# Minibinder design against a clan AA aspartic protease

The target is a clan AA aspartic protease from unclassified Deltaproteobacteria.

Target sequence: MVEMDGYVDRSTLTPFVRLKLISAMDEEIELSAIIDTGYNGEVILSENKIQEMGLEFLGTIDTELADGKIVELDLFRGRIKWFGRIQEVAVGASRSEDTLLGTLLLADCELDINFKDGWAKIEQLVSKT

Starting binder: SKYERRRLMIMFILLFNDLLNAFRRGELTIEEVLDIVYEEMSEHFDNLGTNEAWQDFKEALREAVENGESAEEIKRLFHDALKEIIANQ

Computed backbone of the complex, before any changes:
Amino acid sequence: MVEMDGYVDRSTLTPFVRLKLISAMDEEIELSAIIDTGYNGEVILSENKIQEMGLEFLGTIDTELADGKIVELDLFRGRIKWFGRIQEVAVGASRSEDTLLGTLLLADCELDINFKDGWAKIEQLVSKT
Amino acid sequence: SKYERRRLMIMFILLFNDLLNAFRRGELTIEEVLDIVYEEMSEHFDNLGTNEAWQDFKEALREAVENGESAEEIKRLFHDALKEIIANQ
């Protein structure tokens, strides 16, 4: 699997992809995640969702927002299904109900977004060897 | 780079949490936790053994465990030390 299809919510011009996560109770949950090239981590979840999923607190990390502000971000242990594999990710906690997918997950991908036609596509670029 | 520093922060935070959980289950002593963290971090940082933040962290962790401090306080100790170590290269 080298490609994931997403969409653009035309009313908000926000690109999304369906992200599969696994709770601490091994339950699979699928959420619409904003494709956020301004978030330089892996995943953001709301505090409520983190609590519902029973995710383990890992600690805090300083992070710089796109506007230059430095904030302390609570991190939790998460698991996602990403291009056919289950992998651990650091989940940042937010007061917003939005789910964000950040550039650490996109680092080896090509991202195509068509805002006019309302589609998005993430292609995993395969390394040779 | 800023990307690589963030990646290392996350990697070692996950490692420390796994080791701290093993310590809490009685599978490792606190000295074994320190030894494993030292070995793994030494693959990425030069002169860790004489790094002041690392030495201070070791002492603080031993005291925190002896004083029965919470897992969350212990994780904060590591995060603060790790931030200083990464900043000093």

All structures and binding changes described here are computed, not measured.

## The target's F57 loop and L104 helix

The first variant is E72K, in the binder's fourth helix, where the glutamate rests against target F57. It is predicted to boost binding and becomes the baseline. The lysine only grazes F57, so packing does not explain the gain. A positive charge may better suit this acidic target.

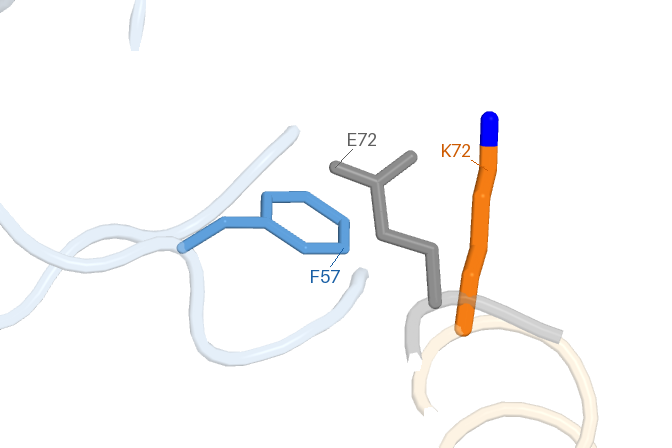
Binder E72K beside target F57, with the old side chain gray, the new one orange and target residues blue. The close-ups each come from a single predicted structure, whose polar contacts are dashed; some don't hold up in repeat predictions, and the text doesn't count them.

Y3N replaces a tyrosine near the start of the binder's first helix that lightly touches target L104. Predicted binding diminishes, and the variant is dropped. Asparagine just brushes target N40, and is probably a poor partner for the nearby leucine.

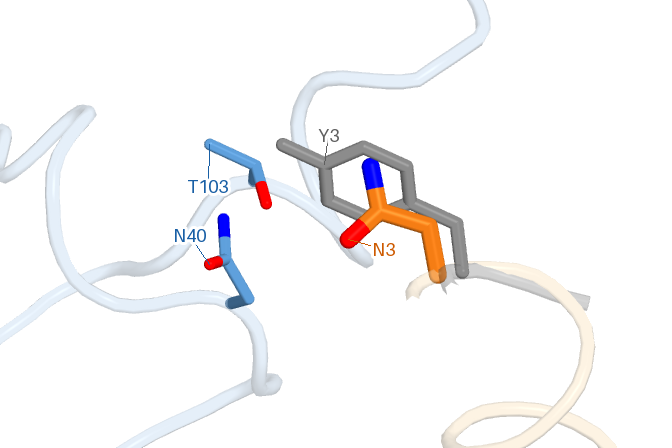
Binder Y3N with target N40 and T103.

## The sheet around L58 and its margins

Midway along the first helix, L14F replaces a leucine lying against target L58 and R77. This is predicted to boost binding greatly and joins the baseline. The ring keeps both contacts and reaches target E88, V89 and A90, while binder H79 gains a hydrogen bond to target T60. Broader coverage of the sheet may contribute, though contact area alone need not explain the gain.

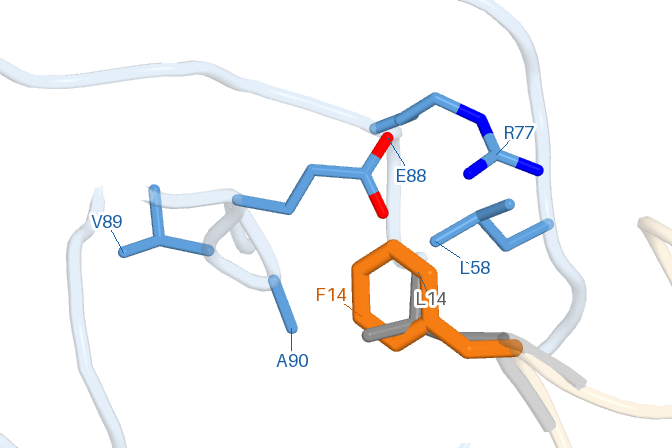
Binder L14F with target L58, R77, E88, V89 and A90.

Binder K75, in the fourth helix, forms a salt bridge with target E56, hydrogen-bonds to the F57 backbone and lies along F57 and L58. K75F is predicted to diminish binding, so lysine stays. Phenylalanine sits against target F57 and G59 but makes neither polar contact, which likely accounts for the loss.

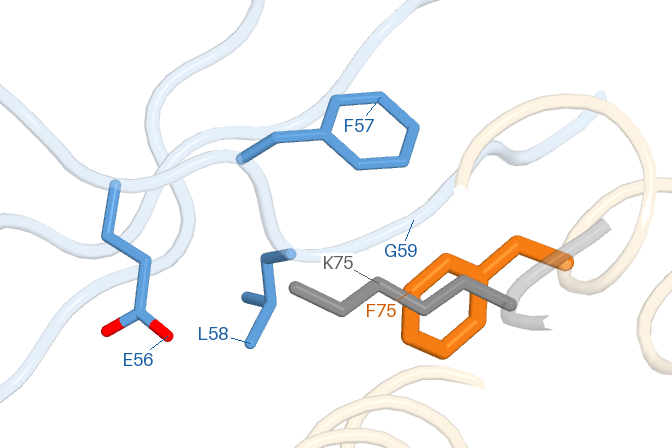
Binder K75F with target E56, F57, L58 and G59.

Y3I changes the binder tyrosine that now nestles against target L104 and A107. Predicted binding is essentially unchanged, and the baseline stands. Isoleucine touches only L104, which binder R7 also meets in this variant, so the A107 contact appears dispensable.

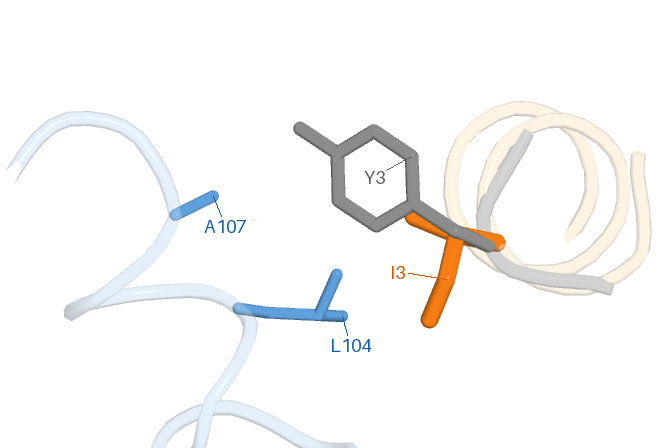
Binder Y3I with target L104 and A107.

## The T60–D62 strand and the first helix's contacts

H79Y replaces a fourth-helix histidine that lies on target T60 and hydrogen-bonds to its side chain and backbone. The replacement is predicted to boost binding and is carried forward. Tyrosine instead rests on target I61 and hydrogen-bonds to the D62 backbone. Its longer reach seems to suit this strand, even though binder R6 loses its I61 contact and its bonds to the target's N40 and D62 backbone.

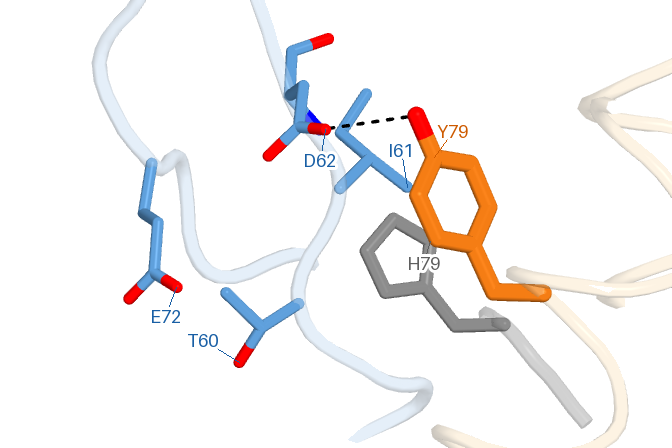
Binder H79Y with target T60, I61, D62 and E72.

Y3M again replaces the binder ring lying on target L104 and A107. The model expects diminished binding, and tyrosine is retained. Methionine holds only L104, as the tolerated isoleucine does, so these contacts do not explain the difference. Its greater flexibility may be a cost.

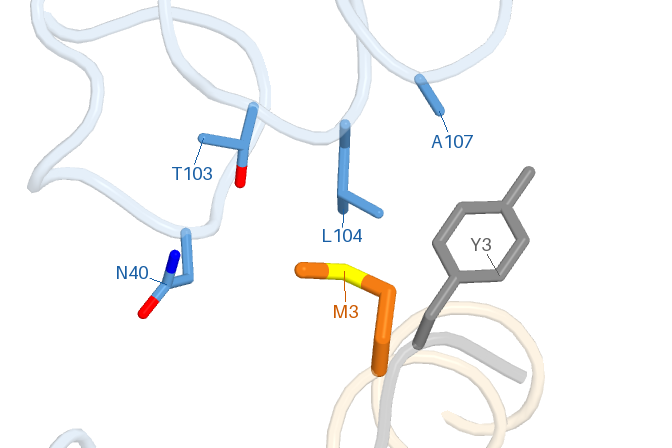
Binder Y3M with target N40, T103, L104 and A107.

Binder N17, in the first helix, lies against target L58 and hydrogen-bonds to its backbone. With N17S, predicted binding diminishes and the baseline is kept. Serine only skims target E56, F57, L58 and R77, and is probably too short to make the backbone bond.

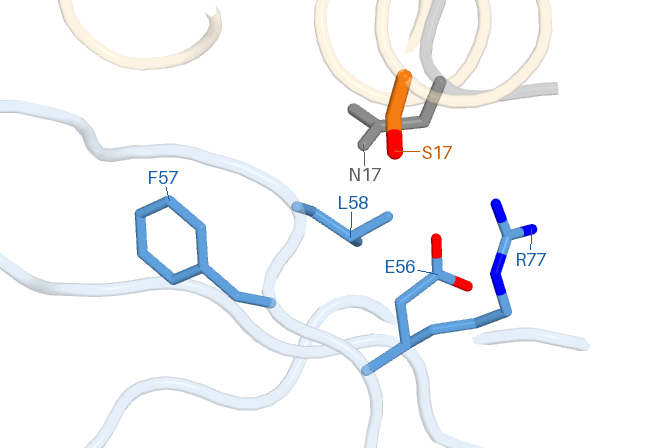
Binder N17S with target E56, F57, L58 and R77.

F14D puts an acid in place of the binder ring spanning target L58, R77 and E88–A90. It is predicted to diminish binding sharply and is discarded. Aspartate forms a salt bridge with R77 but sits near the like-charged E88, and binder N17 loses its backbone bond. Charge repulsion and the loss of nonpolar cover over L58 probably outweigh the new pairing.

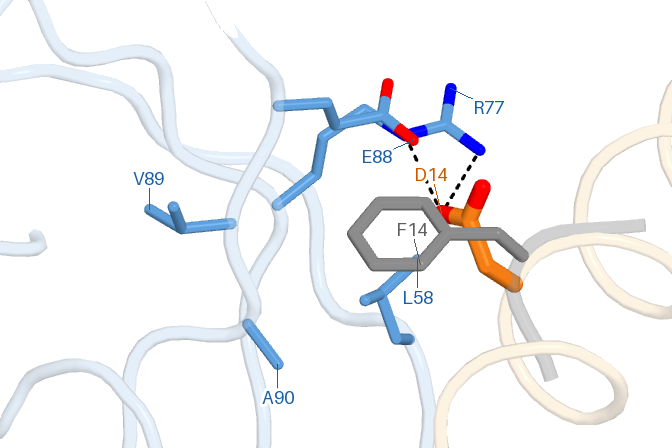
Binder F14D with target L58, R77, E88, V89 and A90.

R6E reverses the charge of a first-helix arginine that leans on target N40 and L104. Predicted binding holds about level, so the baseline keeps arginine. Glutamate still lies against L104, suggesting that the side chain's carbon stem matters more here than its charge.

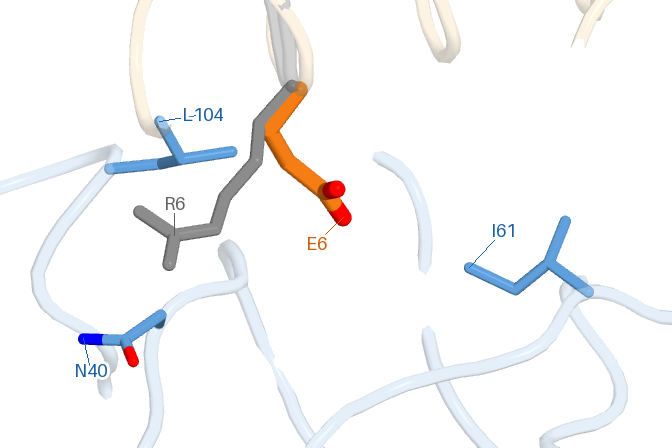
Binder R6E with target N40, I61 and L104.

Y79F removes the hydroxyl from the binder tyrosine that contacts target I61 and bonds to the D62 backbone. This is predicted to diminish binding, and Y79 remains. Phenylalanine rests on target T60 and I61 without the hydrogen bond, which points to the hydroxyl as part of tyrosine's advantage.

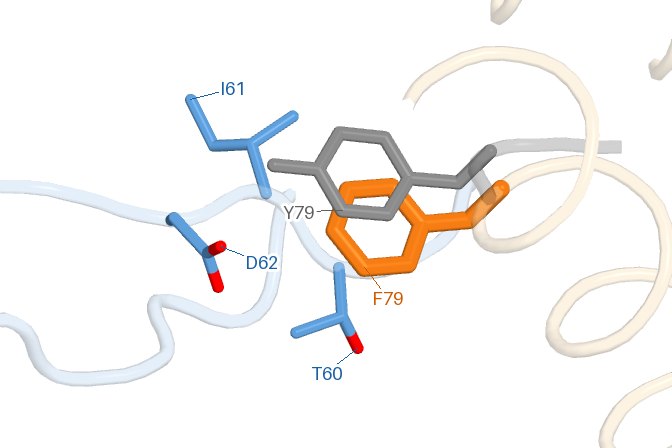
Binder Y79F with target T60, I61 and D62.

N17D swaps the binder amide bonded to the target's L58 backbone for a similarly sized acid. Binding is predicted to diminish, so the variant is set aside. Aspartate still touches L58 and gains a salt bridge with target R77, but the backbone bond goes, as does binder N21's bond to target E56. Together with the serine result, this suggests that the site needs a hydrogen-bond donor of the right length.

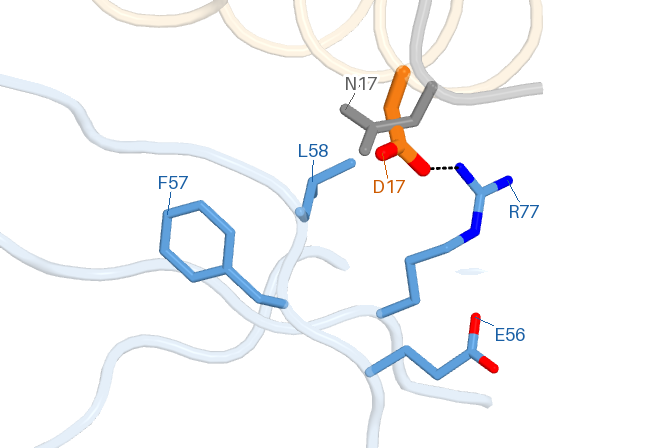
Binder N17D with target E56, F57, L58 and R77.

## A binder loop and the contacts around F57 and R77

L48V alters a binder loop residue with no lasting target contact. Predicted binding stays much the same, and the replacement is not adopted. Valine likewise makes no steady contact, which fits the neutral result.

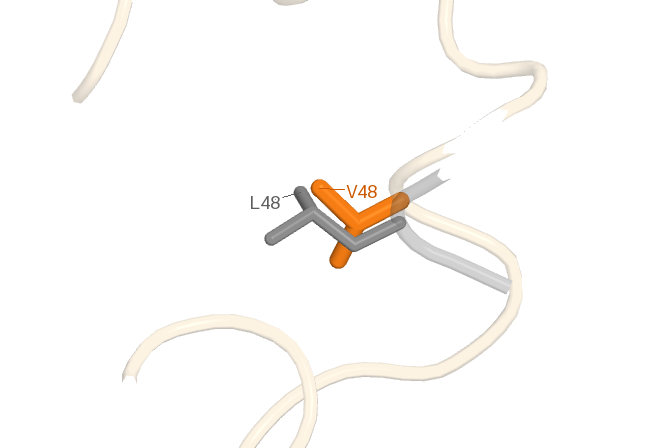
Binder L48V, with no target residue close enough to be drawn.

In the current baseline, binder K75 lies on target F57 and G59 and hydrogen-bonds to the F57 backbone. K75R is predicted to diminish binding and is not kept. Arginine preserves the charge and lies along target F57, L58 and G59, but misses the backbone bond. Placement of the donor group seems to matter more than charge alone.

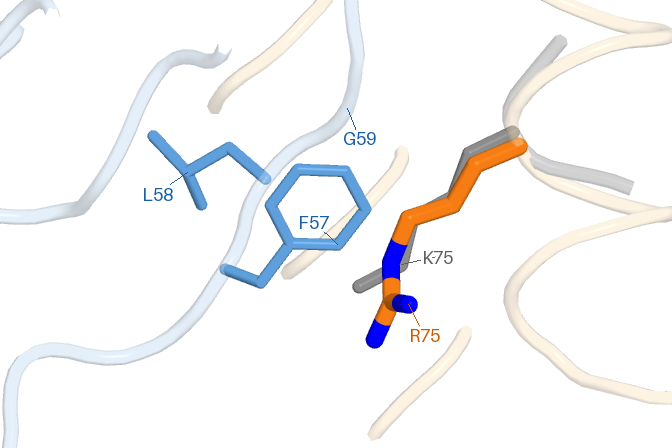
Binder K75R with target F57, L58 and G59.

K75L puts a nonpolar side chain in place of that same backbone-bonded binder lysine. Here predicted binding diminishes steeply, leaving the baseline intact. Leucine keeps the contacts with target F57 and G59 but has no side-chain donor. All three replacements at this position lose the F57 bond, a likely shared cause, although it does not explain why leucine fares worst.

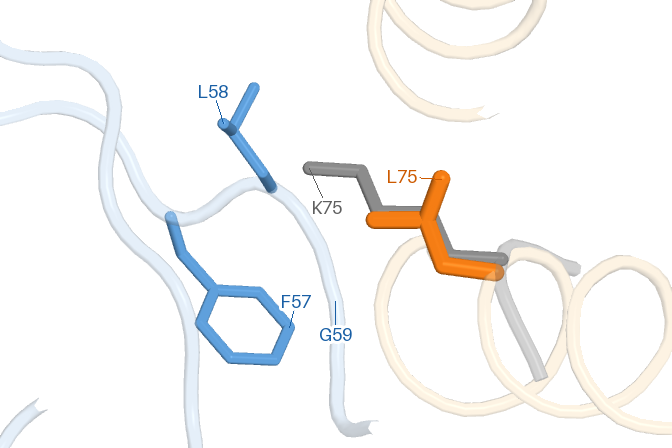
Binder K75L with target F57, L58 and G59.

D18E lengthens the first-helix acid that forms a salt bridge with target R77. The prediction is for greatly diminished binding, so aspartate stays. Glutamate makes the same salt bridge, and the contacts leave the loss unexplained. The extra carbon may force a less comfortable geometry.

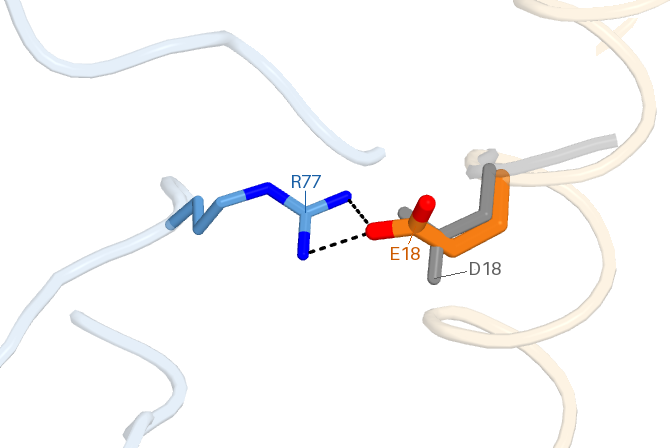
Binder D18E with target R77.

## The L104 helix and the adjoining sheet

R7A trims a first-helix arginine that only brushes target L104. It is predicted to diminish binding markedly and is left out. Alanine brushes L104 too, so direct contacts offer little explanation. Arginine may contribute through longer-range attraction to acidic target residues such as E42.

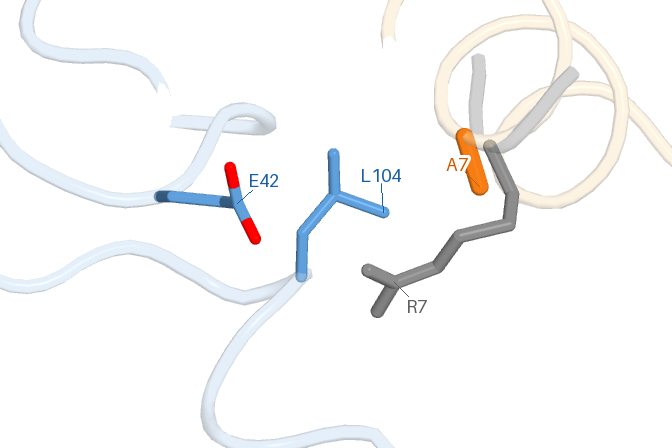
Binder R7A with target E42 and L104.

F14V shrinks the binder side chain covering target L58, R77 and E88–A90. Predicted binding is about unchanged, and phenylalanine stays in the baseline. Valine touches only L58. Elsewhere, binder N17 trades its L58 backbone bond for one to target E56, I13 meets target I61, and R6 bonds to the target's N40 backbone. These shifts may compensate, but the contacts do not settle why valine matches phenylalanine when leucine falls well short.

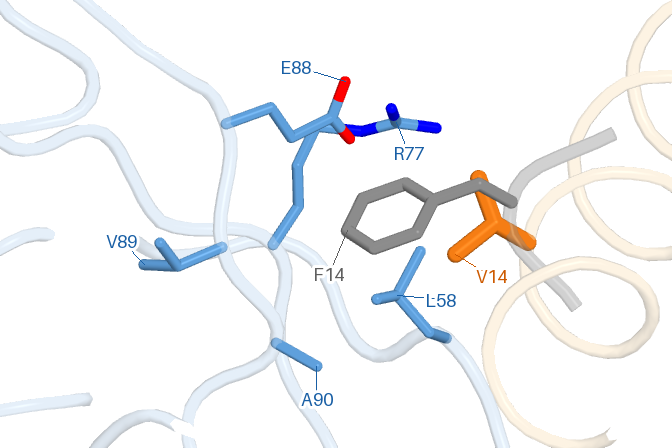
Binder F14V with target L58, R77, E88, V89 and A90.

## What the target wants from a binder

The best design is L14F+E72K+H79Y. It has a confidently modelled interface and is predicted to bind far better than the starting binder.

Final binder: SKYERRRLMIMFIFLFNDLLNAFRRGELTIEEVLDIVYEEMSEHFDNLGTNEAWQDFKEALREAVENGESAKEIKRLFYDALKEIIANQ

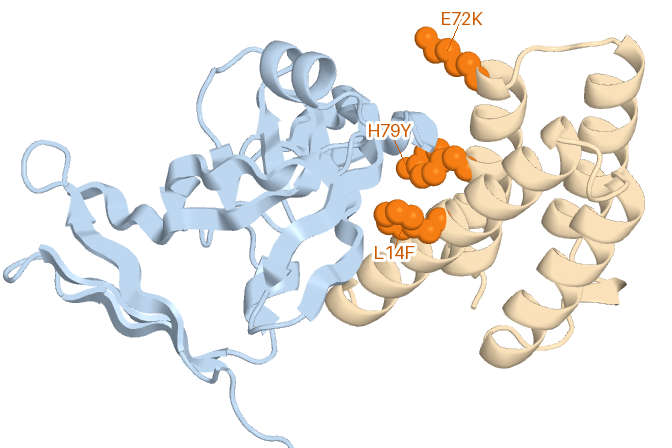
The final complex, with the target pale blue, the binder pale orange and the side chains that differ from the start as orange spheres.

The predictions favor nonpolar cover over target L58, supplied by binder I13 and F14, with I10 alongside on target E42 and A90. At binder position 14, phenylalanine and valine do comparably well, leucine does much less well, and aspartate is one to avoid.

They also favor well-placed hydrogen bonds to the target's exposed backbone: binder N17 to L58, K75 to F57 and Y79 to D62. Every replacement tried for these three residues diminishes predicted binding, including the close analogues aspartate, arginine and phenylalanine, respectively.

Among the binder's charged positions, the predictions prefer the short acid D18 against target R77, lysine over glutamate at 72, and arginine over alanine at 7 despite its slight contact. Binder R76 and K83 form salt bridges with target E72 and D62, and binder N21 bonds to target E56, but no variant tests their contribution.

There is more latitude near target L104, where binder position 6 accepts either arginine or glutamate and position 3 accepts tyrosine or isoleucine, though not asparagine or methionine. Overall, the predictions argue against giving up a backbone hydrogen bond for a bulkier side chain or a new salt bridge, and against assuming that a conservative replacement is harmless.